# Designing a minibinder for an Endozoicomonas YhcH/YjgK/YiaL protein

The target is a YhcH/YjgK/YiaL family protein from Endozoicomonas, possibly just one domain of it. Its site is a short β-strand and the loops around it, approached here by a 78-residue minibinder.

Target sequence: MIFDHISNKEKYRGLPWLYGALEAMAPVTSETFEPGQIVIDEKTLFLNCNAYNSKLESDCFFESHKEYIDVHLMISGEEVIGHNEESLLEVTKAYDAEGDAILYQGNIQTQFVLKAGWFAVFLPGEPHLVGLQCGDDSVPVKKIVAKVAGRLASL

Starting binder: QHIRLKKFERDENGNYLAELRDERKDGETRPYEFDKDGNRIDTKYKDKVTAELDGDFLVIRYEDEDGEVWNVVIKLKK

This is the structural model for those sequences.
Amino acid sequence: MIFDHISNKEKYRGLPWLYGALEAMAPVTSETFEPGQIVIDEKTLFLNCNAYNSKLESDCFFESHKEYIDVHLMISGEEVIGHNEESLLEVTKAYDAEGDAILYQGNIQTQFVLKAGWFAVFLPGEPHLVGLQCGDDSVPVKKIVAKVAGRLASL
Amino acid sequence: QHIRLKKFERDENGNYLAELRDERKDGETRPYEFDKDGNRIDTKYKDKVTAELDGDFLVIRYEDEDGEVWNVVIKLKK
């Protein structure tokens, strides 16, 4: 798991899979953001551009992936992201290859606020809960999730 | 975000094939075809799908039944 600001992008030149994802996302602003998908390289790097409102914890769940690394970059708004160890969570949906996801329920062990300009990296097998509102108010969110082929992190 | 690219190819004539999945339509994947200039050439599906070229990118726009437009943007290889 990595948590950093996009302004530090250049220190990741030694991790080409991460640097490439950050380079693809960095030009996007709140004004240029469009919901949808940007395919940089079929099967190795694509961007999911998501617009939604942050939500209550009761509407959130944990997930992990097997095929892809997640790189979450907040473009506009903010959300709480939660993390816990897979062995400490209860599987609620077994791996779905179509969605590349295992779903879980359980407690948040570690959390942080993903604000505009901040990014978080989840490797395959790292459970994360996203979209949680920072307080009593739901806010609009524009977030990119870059999907990077998981095999590239082992090289 | 229920519109996803499942397959992308170029044929020998420079036409584009893009298979898109609308996950709200029971996960059905549908092929859409565009000529080398981005004009739609498939006729089987009545979905509101268009494309245009923008620099090194093919920009596909899918308008769903609620009138919302979803972009699928593909970087073209040289």

Every structure and outcome here is a computed prediction, with no affinity experiment behind it.

The target's strand runs from Gln37 to Asp41. The binder's sixth strand pairs with it through backbone hydrogen bonds from Asn71, Val73 and Lys75, and the binder's first strand also touches the site. Each step makes replacements in the reference, the best binder so far, and only an improvement is carried forward.

## The paired strands and their flanks

Problem 1. Evaluate L5I with F8M: a better, worse or equivalent binder?

Solution. Worse, by prediction. In the binder's first strand, Leu5 rests against target Val39 and hydrogen-bonds through its backbone to target Gln37, while the Phe8 backbone bonds to target Glu42. The variant has no reliable pose. The new shapes may unsettle this strand, but neither replacement is tested alone.

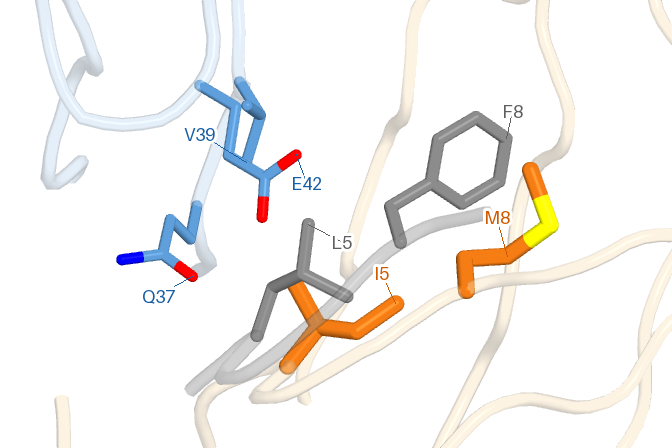
L5I and F8M with target Gln37, Val39 and Glu42; in close-ups, old side chains are gray, new ones orange and target residues blue. Here and below, any dashes link polar atoms that lie close in one sampled model; only those that persist from model to model count as bonds in the text.

Problem 2. If the reference acquires Q1N and K75G, which way does binding move?

Solution. Downward, the prediction says. Binder Gln1 touches target Gly36 and Asn50, and binder Lys75 lies against target Ile40. Asparagine has less reach, and glycine removes a side chain while loosening a strand. Either could explain why the placement becomes uncertain.

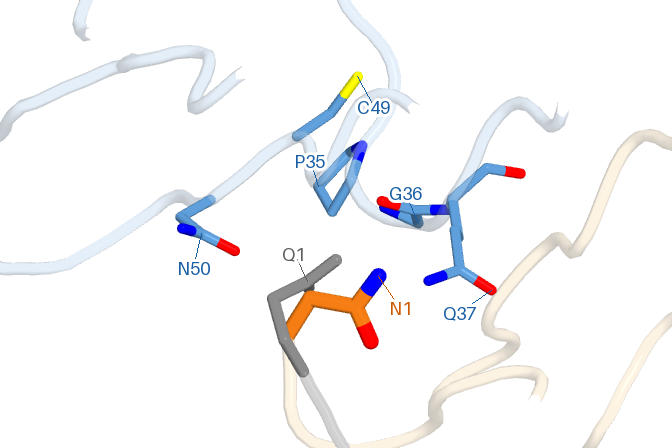
Q1N with target Gly36, Asn50 and their neighbours.

Problem 3. Does K75Q alone favour binding or disfavour it?

Solution. It is predicted to disfavour it, and no dependable pose emerges. Glutamine could keep the backbone pairing with target Val39, so the loss in this reference may involve lysine's positive charge or its long stem against target Ile40.

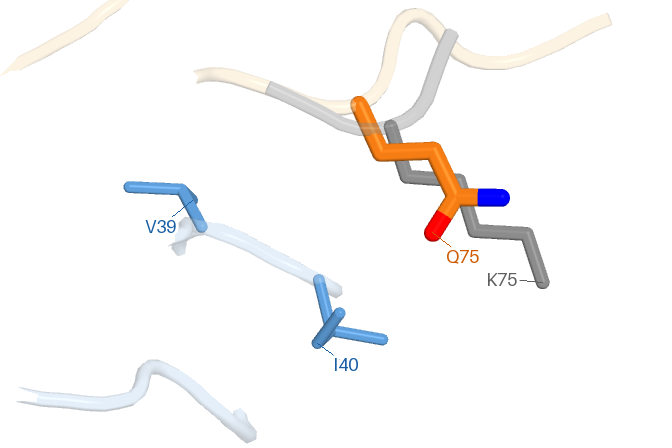
K75Q with target Val39 and Ile40.

Problem 4. Is the variant with K6Q and V72Y a weaker or stronger partner?

Solution. Neither, as modelled. Binder Gln6 gives up the salt bridge that lysine makes with target Glu98, while Tyr72 settles against target Gln37, which valine only grazes. Binder Asn71 trades its hydrogen bond to target Glu34 for one to the Pro35 backbone, and the first strand loses contact with target Val39 and Glu42. Gains and losses may cancel.

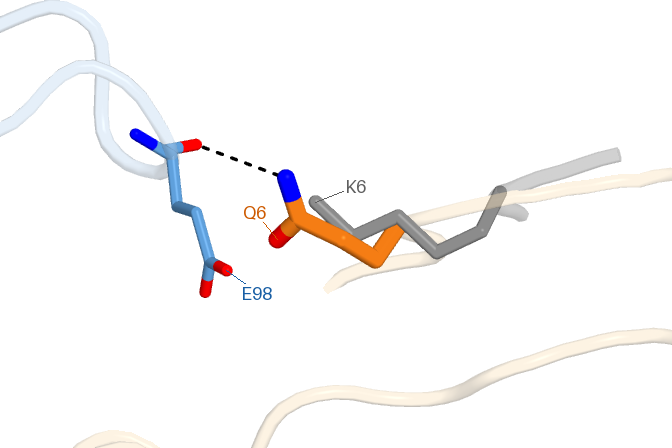
K6Q with target Glu98.

Problem 5. Will K6E with K75E let the binder engage the target more strongly?

Solution. No, weaker binding is predicted. Both binder lysines become acids, one facing target Glu98 and the other along the paired strand. Repulsion from this acidic site is a plausible reason that no convincing complex results.

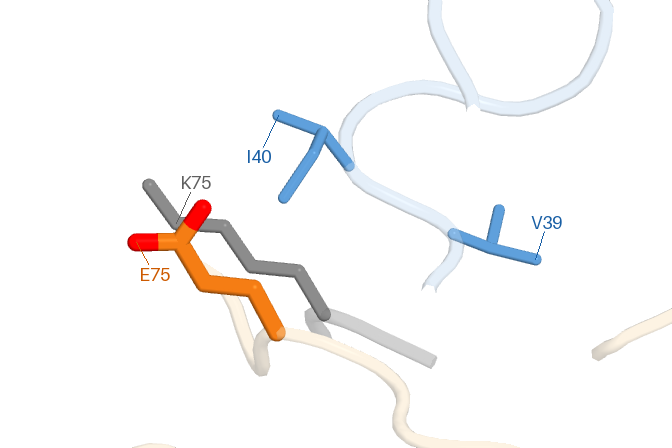
K75E with target Val39 and Ile40.

Problem 6. Would K6R with K77I likely compromise the binder's hold?

Solution. Yes, the predicted hold weakens, and the pose is unresolved. Arginine keeps the charge that binder Lys6 offers target Glu98, though in a bulkier form. Isoleucine removes a positive charge from the binder loop brushing target Asp41. Either could be responsible.

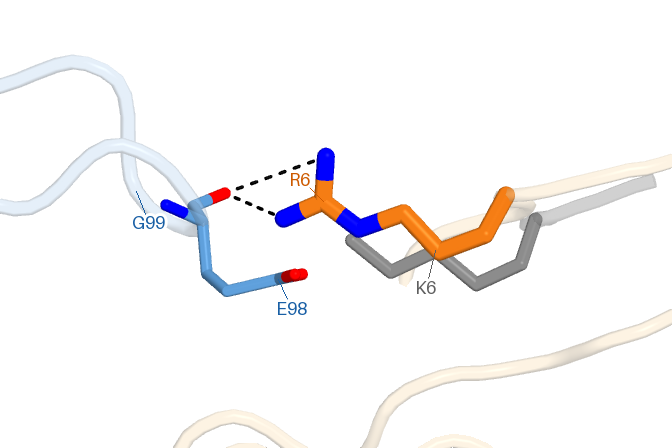
K6R with target Glu98 and Gly99.

Problem 7. Evaluate L5V with N71Y: better, worse or equivalent?

Solution. A worse binder is predicted, with no trustworthy pose. Valine shortens the binder side chain resting on target Val39. Tyrosine puts a large ring where binder Asn71 hydrogen-bonds to target Glu34. Lost packing and crowding are both possible causes.

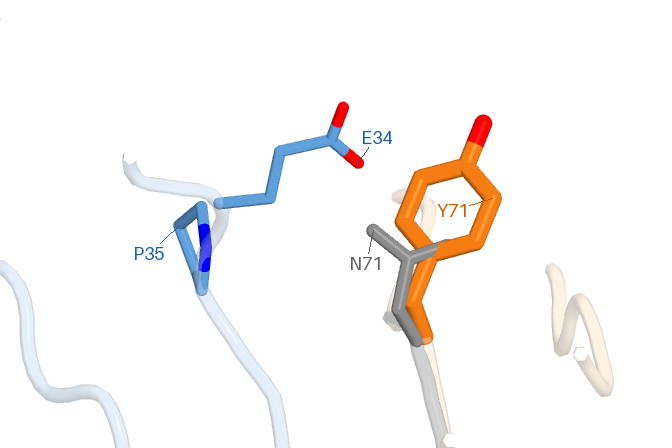
N71Y with target Glu34 and Pro35.

Problem 8. Suppose the reference acquires Q1S and F8N. Where does binding go?

Solution. Probably nowhere; the prediction stays flat. Binder Ser1 makes no lasting contact, while Asn8 retains a hydrogen bond to target Glu42. The binder's Lys6 bridge to target Glu98 and its Ile74 packing on target Val39 both disappear. Neither Gln1 nor the Phe8 ring seems essential.

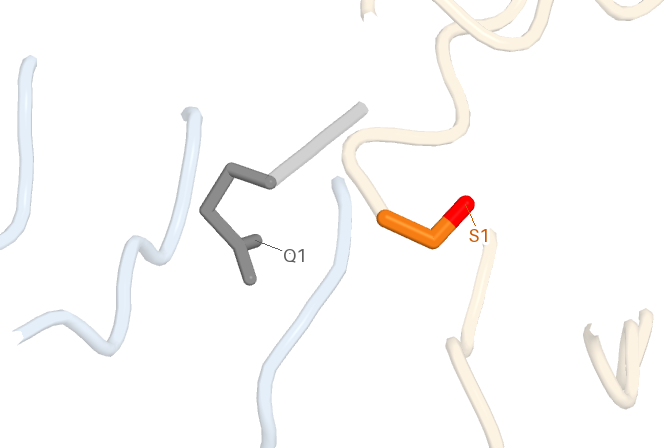
Q1S, with the old binder laid onto the new pose and no target residue near enough to draw.

Problem 9. Does Q1D with I74F favour binding or disfavour it?

Solution. It disfavours predicted binding, leaving the placement in doubt. Aspartate adds an acid at the binder's tip, and phenylalanine enlarges the side chain against target Val39. Since the tip tolerates serine, a poorly fitting ring is a reasonable but unproven suspect.

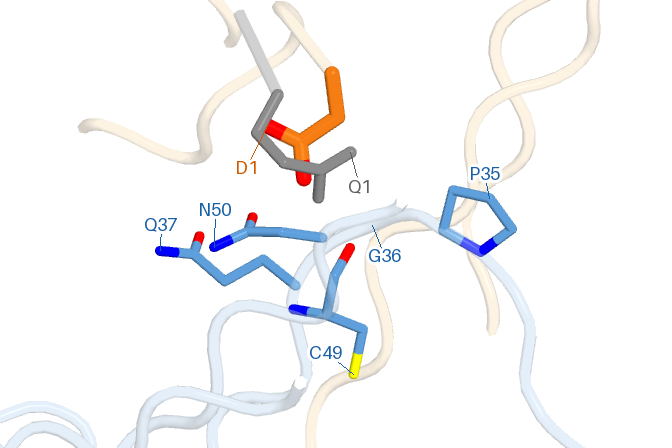
Q1D with target Gly36, Asn50 and their neighbours.

Problem 10. Is the variant with K6R and F8K a weaker or stronger partner?

Solution. Weaker, according to the model. Positive side chains near target Glu98 and Glu42 look complementary, yet no credible pose forms. The old contacts do not explain this, although both variants containing K6R fare poorly.

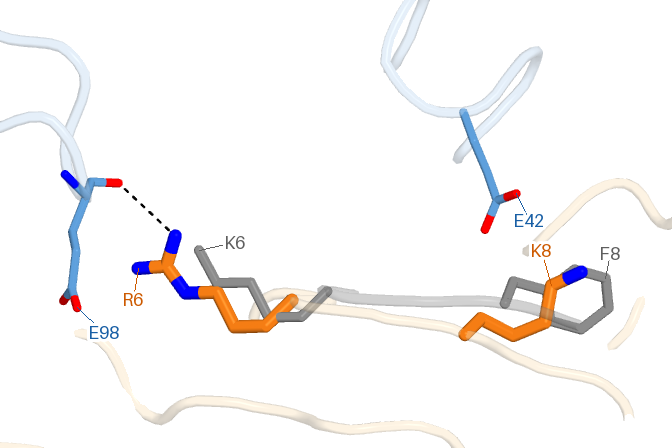
K6R and F8K with target Glu42 and Glu98.

## The sixth strand and its neighbours

Problem 11. Will V73K let the binder engage the target more strongly?

Solution. Yes, far more strongly by prediction, and this variant becomes the reference. Like valine, binder Lys73 pairs with the backbone of target Gln37 and Val39 and lies against Ile38. Its charged tip also reaches target Glu34, and binder Lys77 now forms a salt bridge with target Asp41. Lysine apparently suits this spot because its stem preserves the packing while its tip adds attraction.

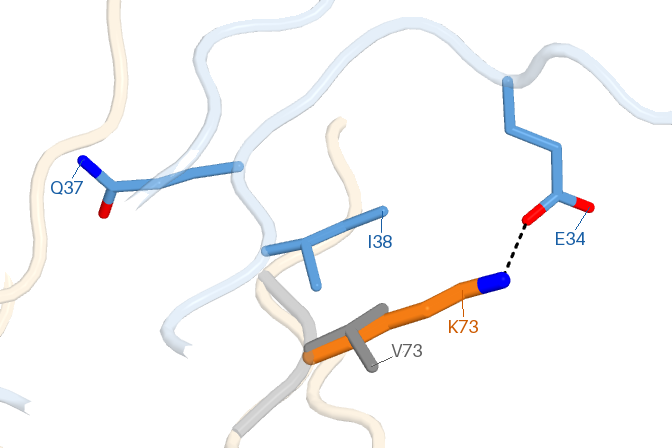
V73K with target Glu34, Gln37 and Ile38.

Problem 12. Would N71R with K73L likely compromise the binder's hold?

Solution. Unlikely; the predicted hold stays about the same, so the reference stands. Binder Leu73 keeps the pairing and the contact with target Ile38 but cannot form a salt bridge. Binder Arg71 and Arg61 now bridge to target Glu34 instead, suggesting that the positive partner can come from several positions.

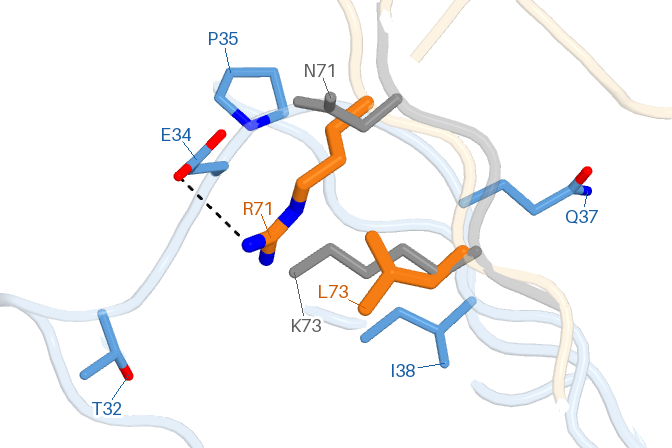
N71R and K73L with target Glu34, Pro35, Gln37 and Ile38.

Problem 13. Evaluate N71D with K73V: better, worse or equivalent?

Solution. Far worse in the prediction, with no reliable pose. Returning to valine undoes the binder's bridge from position 73 to target Glu34, and Asp71 places a negative charge near that same acid. Attraction probably gives way to repulsion.

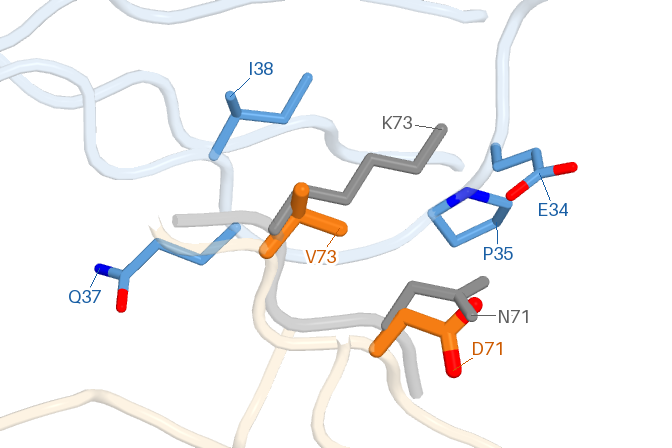
K73V and N71D with target Glu34, Pro35, Gln37 and Ile38.

Problem 14. If the reference acquires K7D and K73E, which way does binding move?

Solution. Downward, as computed. Binder Glu73 keeps the backbone pairing and the packing on target Ile38, but now confronts target Glu34. Binder Asp7 sits near target Glu42, which lysine only skims. With the pairing intact, these like charges are the probable cause.

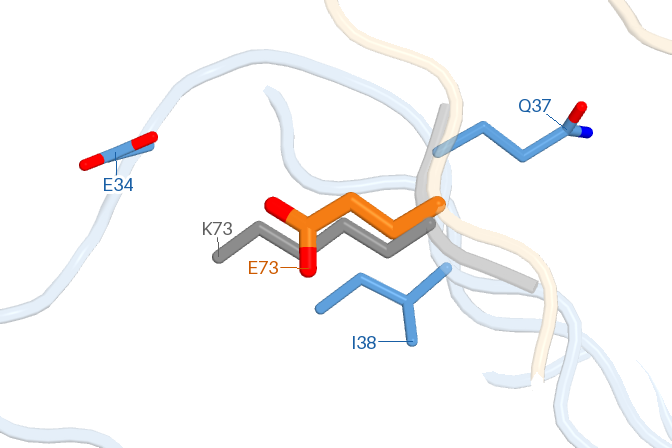
K73E with target Glu34, Gln37 and Ile38.

Problem 15. Does I74M favour binding or disfavour it?

Solution. The model says it disfavours it. Both binder side chains rest on target Val39, so the contacts give no explanation. Branched isoleucine may brace the strand better than flexible methionine.

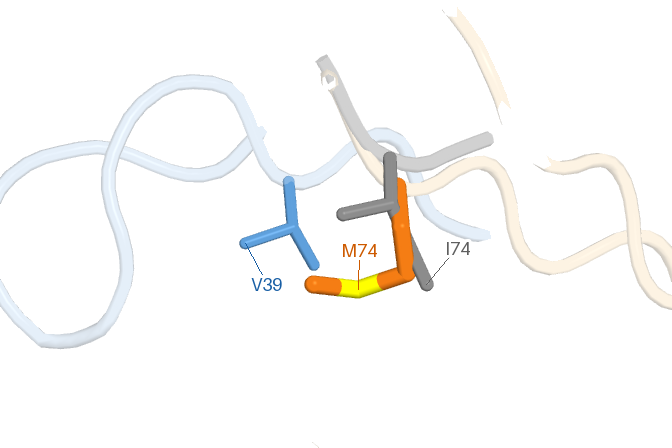
I74M with target Val39.

Problem 16. Is the variant with Q1E and K75Q a weaker or stronger partner?

Solution. Apparently neither, by prediction. Binder Glu1 exchanges packing on target Gly36 and Gln37 for a backbone hydrogen bond to target Asn50. Binder Gln75 still pairs with target Val39 but leaves Ile40, and binder Lys77 loses its bridge to target Asp41. K75Q is costly in step 3, so Lys73 or Glu1 may cushion it here.

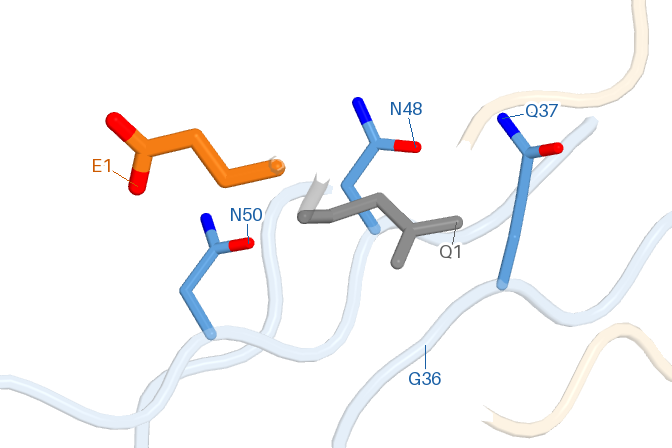
Q1E with target Gly36, Gln37, Asn48 and Asn50.

Problem 17. Will K73G with K77N let the binder engage the target more strongly?

Solution. No, less strongly in the model. Binder Gly73 keeps its backbone bonds but loses target Glu34 and Ile38. Binder Asn77 lets go of target Asp41, and binder Ile74 slips off target Val39. Backbone pairing seems unable to make up for the missing side-chain contacts.

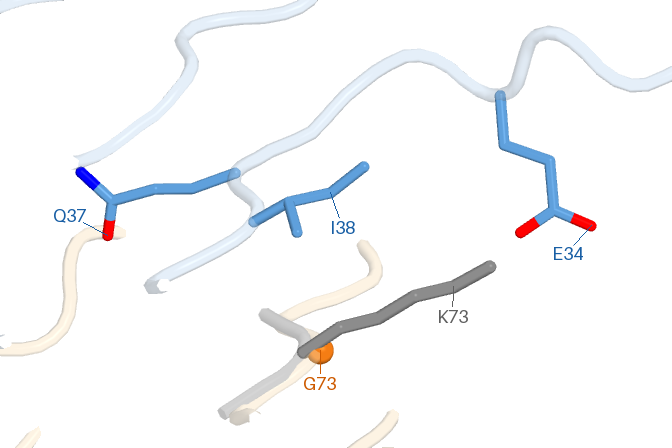
K73G with target Glu34, Gln37 and Ile38.

## The rim and the binder's body

Problem 18. Would H2I with R61K likely compromise the binder's hold?

Solution. Unlikely; the predicted hold tightens, and both replacements join the reference. Binder position 2, in a loop, has no persistent target contact before or after. In the fifth strand, Lys61 just grazes target Glu34, whereas arginine makes no stable contact in the preceding reference. That touch hardly explains the gain, and neither replacement can take the credit alone.

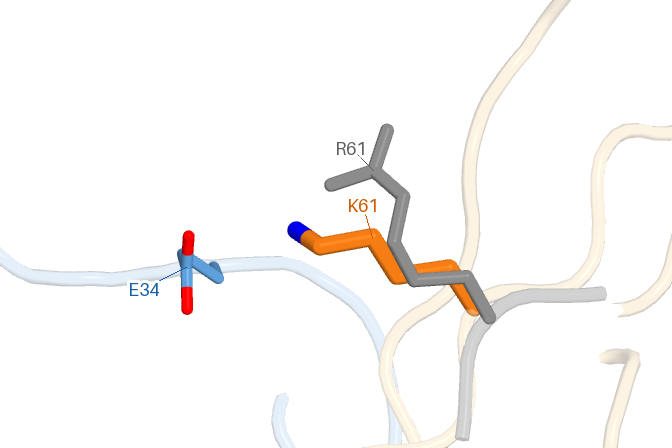
R61K with target Glu34.

Problem 19. Evaluate D22S with I41V: better, worse or equivalent?

Solution. Better, by prediction, and both are kept. Binder position 22, in the second strand, and position 41, in a loop, make no lasting target contact in either form. Removing an acid might help against an acidic site, or the fold might adjust, but the contacts cannot say.

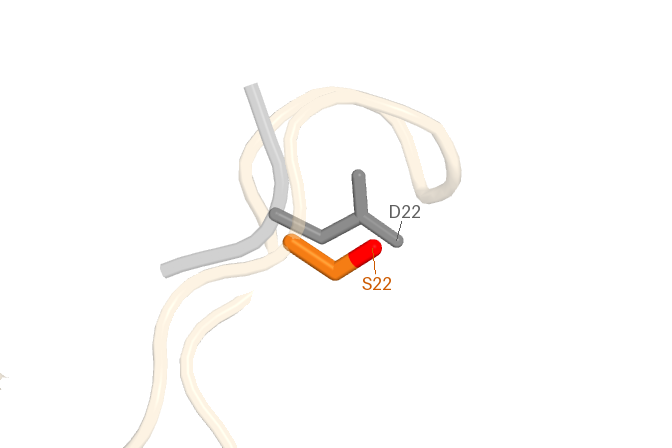
D22S, with no target residue near enough to draw.

## The resulting complex

The best design overall carries H2I, D22S, I41V, R61K and V73K. It is predicted to bind far better than the starting binder, with a confidently modelled interface.

Final binder: QIIRLKKFERDENGNYLAELRSERKDGETRPYEFDKDGNRVDTKYKDKVTAELDGDFLVIKYEDEDGEVWNVKIKLKK

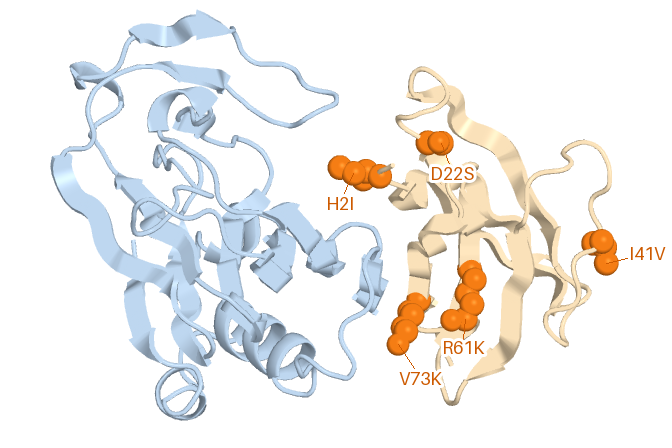
The whole final complex, with the target pale blue, the binder pale orange and side chains that differ from the start as orange spheres.

## What this target wants

The predictions favour a binder strand that pairs with target Pro35, Gln37 and Val39 through positions 71, 73 and 75. Hydrocarbon packing surrounds it: binder Trp70 on target Pro35, Leu5 on Val39, the Lys73 stem on Ile38, and Phe57 and Lys75 on Ile40. At binder position 74, isoleucine is preferred to methionine.

Above all, the predictions favour a positive partner for target Glu34. Binder Lys73 supplies it, and Arg71 with Leu73 does about as well. Binder Lys77 meets target Asp41, and Lys6 and Arg21 meet target Glu98, although the Lys6 and Lys77 bridges can each lapse without a net predicted cost. Binder positions 1 and 8 accept some polar substitutes.

The predictions discourage acids facing target Glu34, Glu42 or Glu98, and glycine in the pairing strand, though this evidence comes from paired replacements. Extra positive charge is no guarantee either: it appears to help most where a side chain reaches an acid while preserving the packing beneath it.